Student: What is the target, and where does the binder sit on it?

Tutor: It is an MPN domain-containing protein from the FCB group of bacteria. The binder, a nanobody, is modelled against a helix and a neighbouring loop rich in aromatic residues. The structures and the effects of each change are all computational predictions, judged at the interface rather than measured.

Student: Here is the target sequence: MDTVEVDTAAWERIEVHALKDYPEECCGLLIQTAEGDAVVHPCENIQNKLHEQDPETHPRTPKTAYRMDDLQVARVLKETEDAGGRLSVIYHSHIDCDAYFSEEDQNAAQFFGEPAYPGVTYLVVSVVDRKIENRKAFAWSDATSQFEEVPLKLV

And the starting nanobody: QVQLQESGGGLVQAGGSLRLSCAASGSIDDFTFLDWDRQAPGKQRELVATITFLSILFYADSVKGRFTISRDNAKNTVYLQMNSLKPEDTAVYYCNAGLGFLPARSPNYWGQGTQVTVSS

Folding the sequences together gives this model.
Amino acid sequence: MDTVEVDTAAWERIEVHALKDYPEECCGLLIQTAEGDAVVHPCENIQNKLHEQDPETHPRTPKTAYRMDDLQVARVLKETEDAGGRLSVIYHSHIDCDAYFSEEDQNAAQFFGEPAYPGVTYLVVSVVDRKIENRKAFAWSDATSQFEEVPLKLV
Amino acid sequence: QVQLQESGGGLVQAGGSLRLSCAASGSIDDFTFLDWDRQAPGKQRELVATITFLSILFYADSVKGRFTISRDNAKNTVYLQMNSLKPEDTAVYYCNAGLGFLPARSPNYWGQGTQVTVSS
Repeated sequence: MDTVEVDTAAWERIEVHALKDYPEECCGLLIQTAEGDAVVHPCENIQNKLHEQDPETHPRTPKTAYRMDDLQVARVLKETEDAGGRLSVIYHSHIDCDAYFSEEDQNAAQFFGEPAYPGVTYLVVSVVDRKIENRKAFAWSDATSQFEEVPLKLV
Repeated sequence: QVQLQESGGGLVQAGGSLRLSCAASGSIDDFTFLDWDRQAPGKQRELVATITFLSILFYADSVKGRFTISRDNAKNTVYLQMNSLKPEDTAVYYCNAGLGFLPARSPNYWGQGTQVTVSS
């Protein structure tokens, strides 16, 4: 699988976001504009609102789960499409654990056993004790029919 | 408030085709997904096909290669072209629409349903 390249300035914005939200999981989008620029869109993690409103359906808090605001995401993606750009990365953080792609992450990235967003890379950022511990990229593998870790390079 | 109305159902012989339409009373551009679901007697409602506002298409395995979802935003209409129909496709078909960042989705609006009956 090919190495995923992430713009260094975009990564730095993601780091800031992950550290700011600690000890809650952060989440957001990385957009490639039609001009080739990388733009980070931090998203609100609404998991706490979901947990408070319906704890039976949403038993987890934002310390162990994330959910992006659907309207915020729709606005970003609509504006991106209208301007000729594309969604390149969906990112989230893990709190006080490693940057791995859990069964829950696999399920959140798939729909009907296919990538929910074809061609998109998932970036997981590990924040341990208020520090960035690790980061890993995951991309769809047709061979295994799931997301697999791929090499990540800052550019 | 958007209302959805299905049409195009009916009785058809196995191997035949039908095209379902779902007319919306308002713009479908505001939804992140548009679905067709179906429910056969005594069975749970199941998702059949999805089209996202990014034009990404998903199909249940039972209909893949036979059914095609599409939309016409100018007419605020969603379609389900059903080919090579089988008796097992007999069900009430519902369209629905809402917001969601897949796979999470919560339909905000449902149609009333249209009956499809496929005879042997």

How do they meet?

Tutor: We number each chain sequentially, without an antibody scheme. The nanobody's CDR2 stretches from the target's helix, at L77, K78 and E81, to its loop, F111 through P118. CDR3 reaches the target's M68, V73, I90, F111 and Y117. Each step changes the working design, meaning the best so far.

Student: The first step is I56->T in CDR2. How does it fare?

Tutor: It is expected to hurt badly. The binder's I56 rests against the target's Y117 and P118, and with threonine no reliable complex emerges. A shorter, more polar side chain probably covers those two rings poorly.

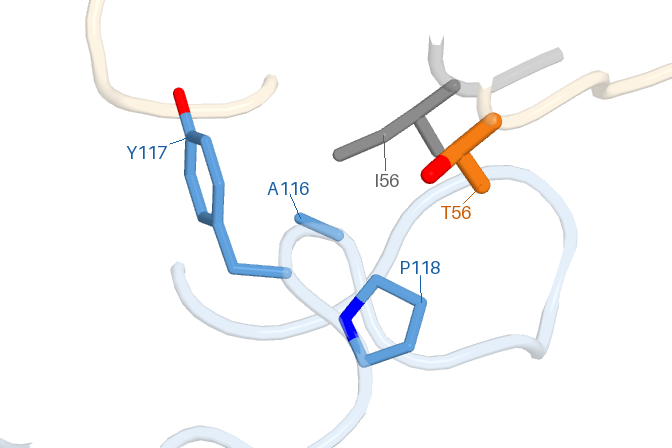
I56->T beside the target's Y117 and P118, with the old side chain gray, the new one orange and target residues blue. In every panel, a dashed line is a polar contact in that particular model; a bond that most other predictions lack is treated as absent in the text.

Student: What about F58->Y, also in CDR2?

Tutor: That is expected to be a much weaker binder. The phenylalanine nestles against the target's F111, F112 and A116. Tyrosine adds only a hydroxyl, yet the binder's placement becomes uncertain, so the extra length or polarity may be awkward here.

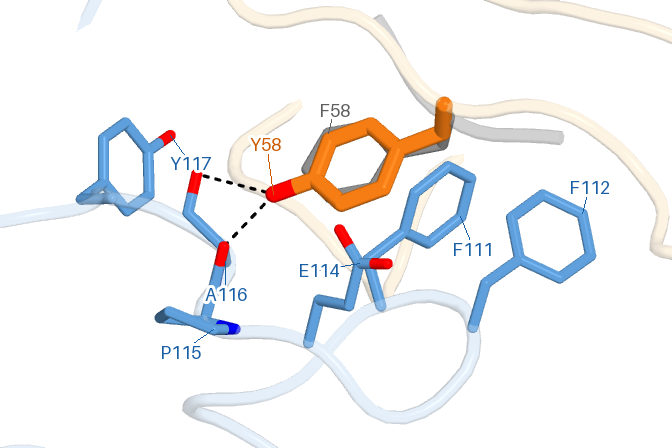
F58->Y with the target's F111, F112 and A116.

Student: And L57->P in CDR2 together with L102->I in CDR3?

Tutor: The pair is expected to hurt severely. The binder's L57 only grazes the target's E114, while L102 lies against F111 and makes a backbone hydrogen bond to Y117. No dependable pose remains. Proline restricts the backbone and isoleucine branches close to it, so either could be responsible.

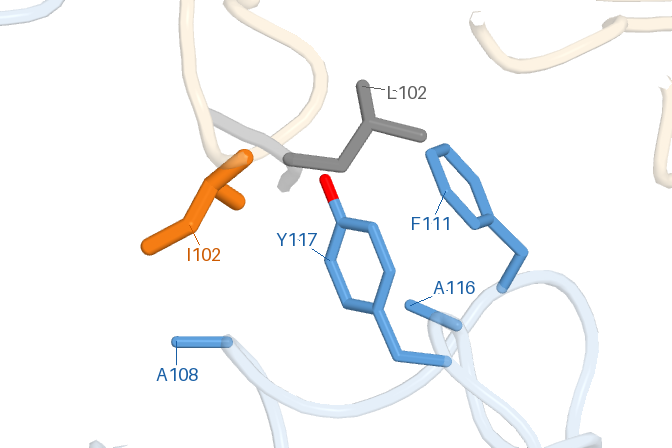
L102->I near the target's F111 and Y117.

Student: What does L54->Y do in CDR2?

Tutor: We expect a far weaker binder. The leucine sits between the target's E81 and Y117, and the tyrosine version has no convincing placement. A long, rigid ring may not fit that space.

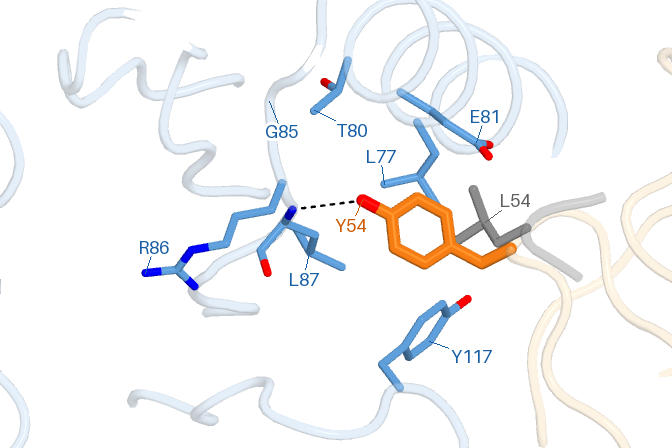
L54->Y among the target's L77, E81, L87 and Y117.

Student: How about P103->F in CDR3?

Tutor: It is expected to do considerable harm. The proline lies against the target's small A108, and with phenylalanine the complex is poorly defined. The swap adds bulk and removes a backbone constraint, either of which might unsettle CDR3.

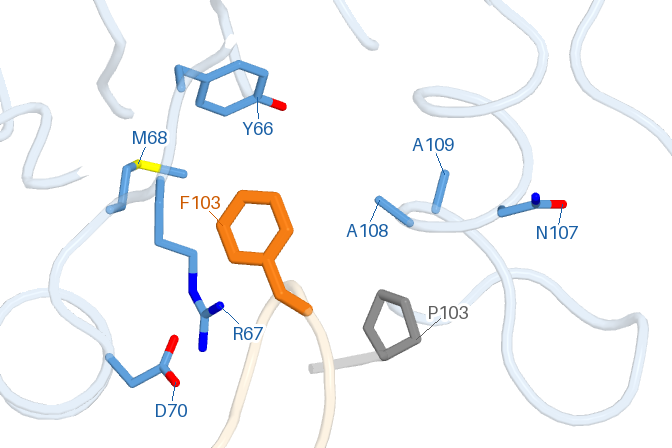
P103->F near the target's N107, A108 and A109.

Student: And Y59->K in CDR2?

Tutor: A much weaker binder is expected, with no trustworthy pose. The tyrosine only brushes the target's F112, so its contacts don't explain the loss. It may instead support the nanobody's own structure.

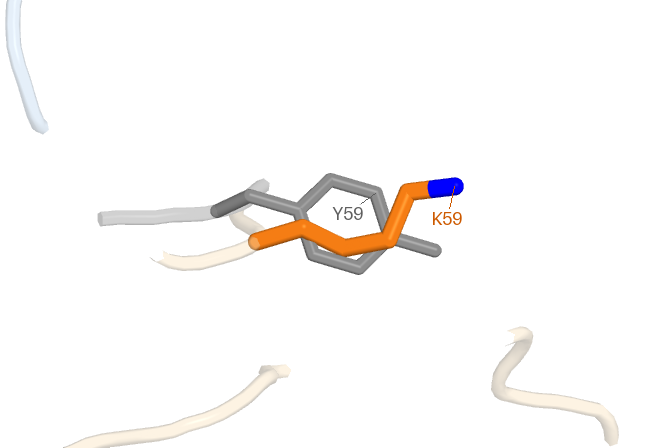
Y59->K, with no target residue close enough to be drawn.

Student: What happens with F53->W in CDR2?

Tutor: It is expected to hurt. Phenylalanine leans on L77 and K78 of the target's helix. Tryptophan keeps both and also reaches E81, so touching more residues is no guarantee of a better fit. The larger ring may sit less comfortably on the helix.

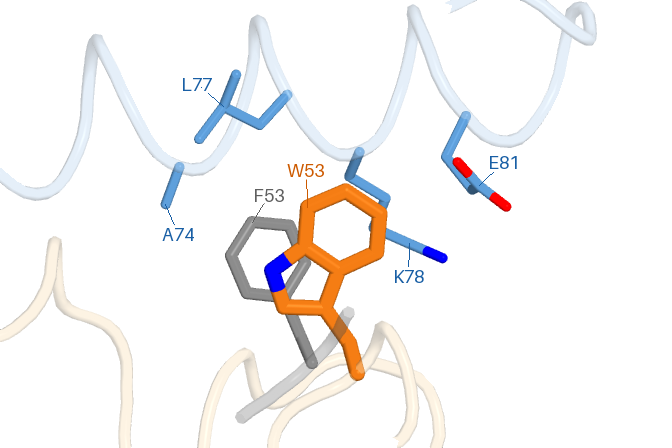
F53->W against the target's L77, K78 and E81.

Student: And L102->V on its own?

Tutor: This is expected to be a far weaker binder. No reliable pose is found to replace the one where leucine meets the target's F111 and hydrogen-bonds through its backbone to Y117. Valine is shorter and, like isoleucine, branches beside the backbone, which might disturb both interactions.

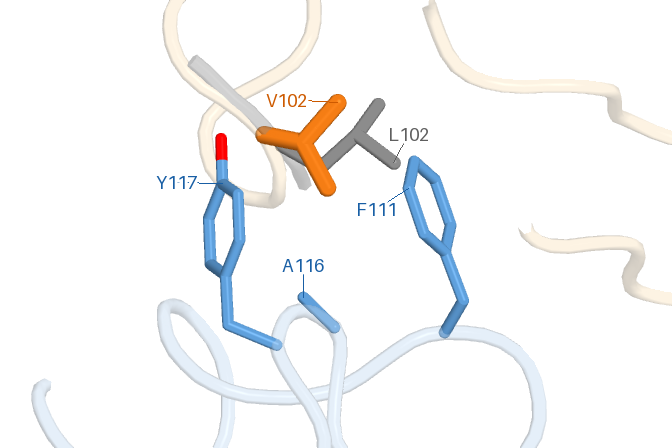
L102->V with the target's F111, A116 and Y117.

Student: What does L54->I give?

Tutor: The expectation is a weaker binder. Isoleucine still touches the target's E81 and Y117, and the binder's F58 adds a contact with P115, so the contacts don't account for it. Taken with the tyrosine result, it suggests that leucine's particular shape suits this spot.

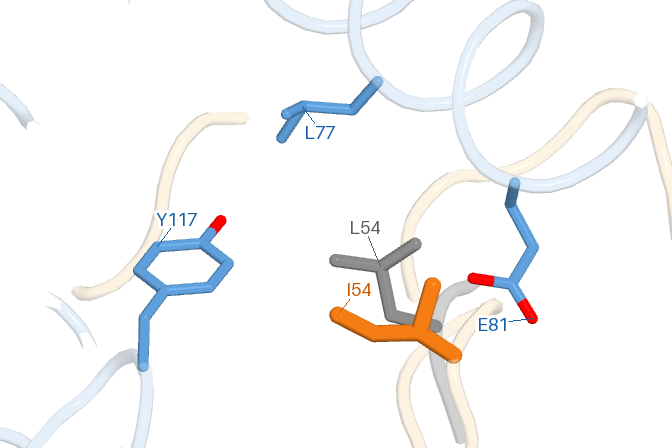
L54->I beside the target's L77, E81 and Y117.

Student: How does G100->S in CDR3 turn out?

Tutor: It is expected to hurt a great deal. Glycine makes only glancing contact with the target's D70, yet serine leaves the binder without a credible pose. CDR3 may need glycine's flexibility here, or there may be no room for a side chain.

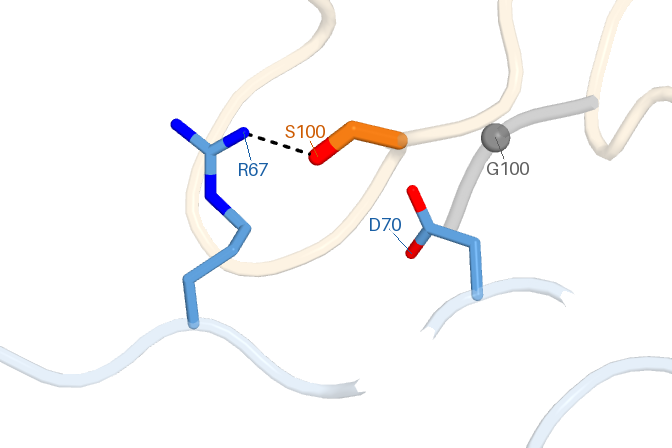
G100->S near the target's R67 and D70.

Student: What about F53->I?

Tutor: That is expected to be a much stronger binder, and it becomes the working design. Isoleucine keeps the contacts with the target's L77 and K78. Around it, the binder's D29 gains a salt bridge to K78, its L99 meets D70, and its F101 reaches the target's L29, though L54 leaves E81. Since tryptophan goes the other way, a compact side chain plausibly lets the nanobody settle better against the helix.

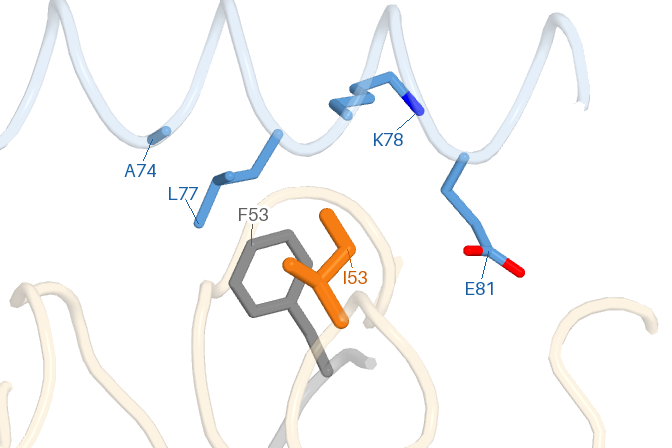
F53->I against the target's L77 and K78.

Student: From there, what do I53->M and F58->I do together?

Tutor: They are expected to hurt heavily. The binder's I53 sits on the target's L77 and K78, and its F58 on F111, F112 and A116. With a flexible chain at one position and no ring at the other, the placement is unreliable. We can't divide the blame between them.

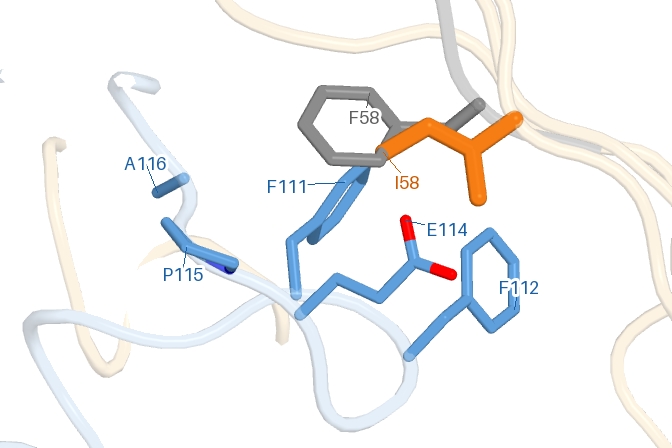
F58->I beside the target's F111, F112 and A116.

Student: And F58->Y, now with I53 in place?

Tutor: The result is expected to be a much weaker binder. This time there is a pose: tyrosine keeps the target's F111, F112 and A116 and hydrogen-bonds to the backbone of P115 and A116. But in CDR3, L99 loses the target's D70 and A104 loses R67. Accommodating the hydroxyl may cost the fit elsewhere.

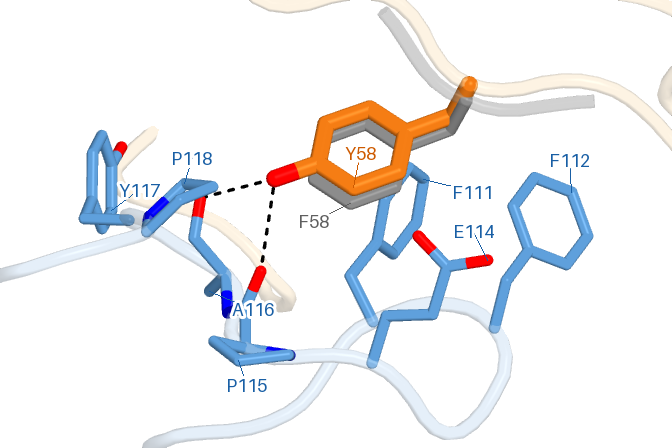
F58->Y with the target's F111, F112, P115 and A116.

Student: What about D29->G in CDR1 with F101->A in CDR3?

Tutor: Together they are expected to hurt greatly. The binder's D29 pairs with the target's K78, although it also lies near the like-charged D82. F101 occupies a hydrophobic pocket formed by the target's L29, M68, V73, L77, L87, I90 and Y117. No dependable complex survives. Emptying the pocket is a plausible cause, but the charged partner for K78 goes too.

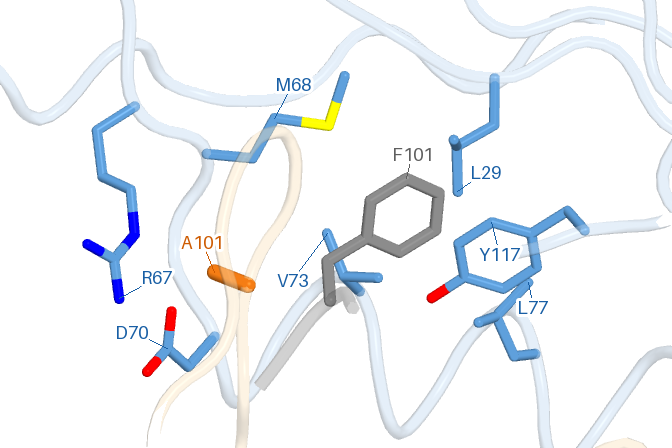
F101->A among the target's L29, M68, V73, L77 and Y117.

Student: How does F58->H fare?

Tutor: It is expected to help, and the working design takes it on. Histidine keeps the target's F111, F112 and A116, adds contact with E114, and hydrogen-bonds to both E114 and the A116 backbone. The binder's D30 now touches K78, A60 touches F112 and P103 touches F111, while D29 loses its salt bridge. A smaller ring may supply hydrogen bonds without the crowding that tyrosine could cause.

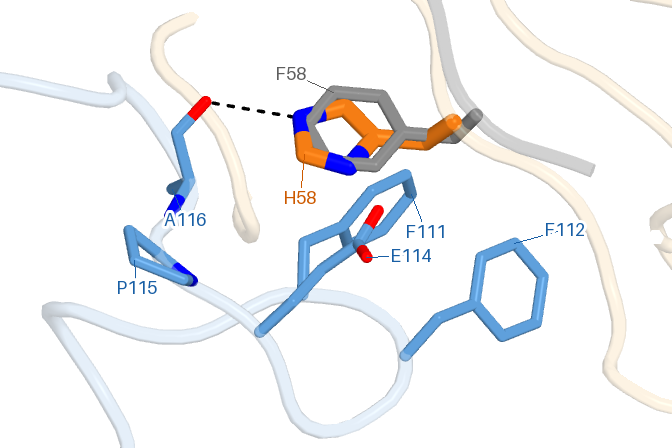
F58->H with the target's F111, F112, E114 and A116.

Student: And F101->L with P107->I, both in CDR3?

Tutor: We expect a stronger binder, so both are carried forward. Leucine keeps the target's L29, M68, V73, I90 and Y117, giving up L77 and L87. Position 107 has no lasting target contact before or after. The binder's S106 gains a hydrogen bond to R67, and D29 regains K78 while nearing D82, though D30 loses its packing against K78. Leucine may fit the pocket better, or replacing proline may relax the loop; neither change can claim the credit alone.

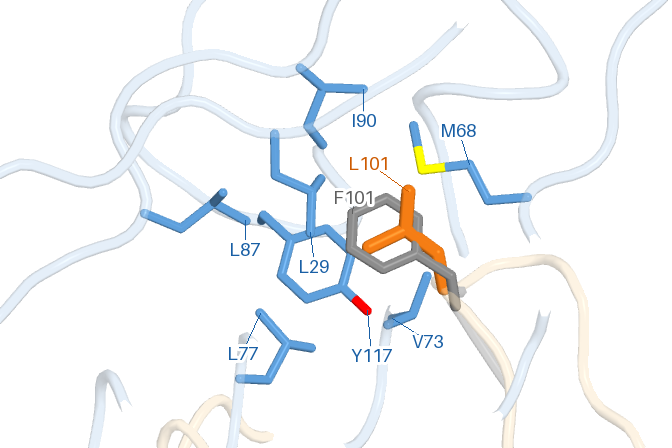
F101->L among the target's L29, M68, V73, I90 and Y117.

Student: What does G100->R do?

Tutor: It is expected to hurt badly, and the working design stands. Glycine lightly touches the target's D70, V73 and Y117. With arginine the pose shifts, and the side chain merely skims the target's L50, H58 and D70. The binder's own H58 loses its packing against E114, and L99 loses D70. As with serine, this suggests a need for glycine's small size or flexibility, even beside an acidic residue.

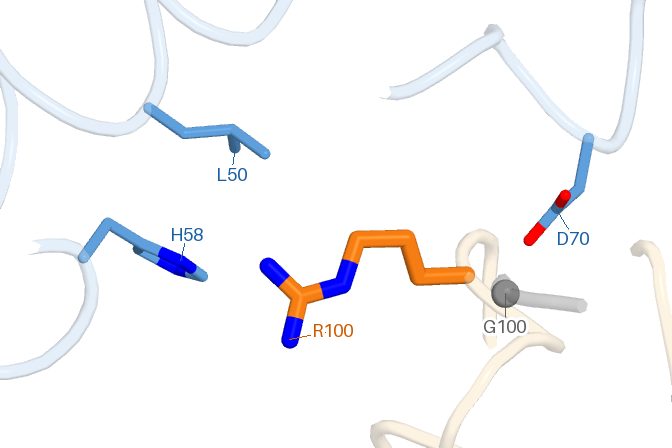
G100->R near the target's L50, H58 and D70, with the old binder laid onto the new pose.

Student: Which design is best overall?

Tutor: The one carrying F53->I, F58->H, F101->L and P107->I. It is expected to be a much stronger binder than the start, and its interface is predicted with confidence. Its sequence is: QVQLQESGGGLVQAGGSLRLSCAASGSIDDFTFLDWDRQAPGKQRELVATITILSILHYADSVKGRFTISRDNAKNTVYLQMNSLKPEDTAVYYCNAGLGLLPARSINYWGQGTQVTVSS

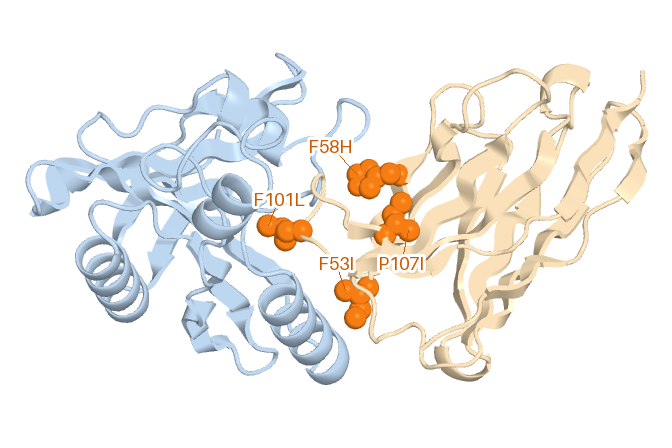
The whole final complex, with the target pale blue, the binder pale orange and side chains that differ from the start as orange spheres.

Student: So what does this target want from a binder?

Tutor: The predictions favor well-fitted, medium-sized hydrophobic side chains. In CDR2, that means isoleucine at 53 on the target's L77 and K78, leucine at 54 against L77, L87 and Y117, and isoleucine at 56 on Y117 and P118. Position 58 does best with histidine, which rests on F111 and F112 while hydrogen-bonding to E114 and A116.

In CDR3, they favor a substantial hydrophobic residue at 101 for the pocket around the target's M68, V73 and I90, with leucine in the best design. It is flanked by glycine at 100, then leucine at 102 and proline at 103, both against F111. At the edges, the binder's D29 and D30 pair with the target's K78, its K64 with E114, and its S106 hydrogen-bonds to R67 and D70.

The predictions argue against larger rings at 53, 54, 58 and 103, threonine at 56, and branching beside the backbone at 54 and 102. They also favor leaving the binder's Y59 and G100 alone, little as these touch the target.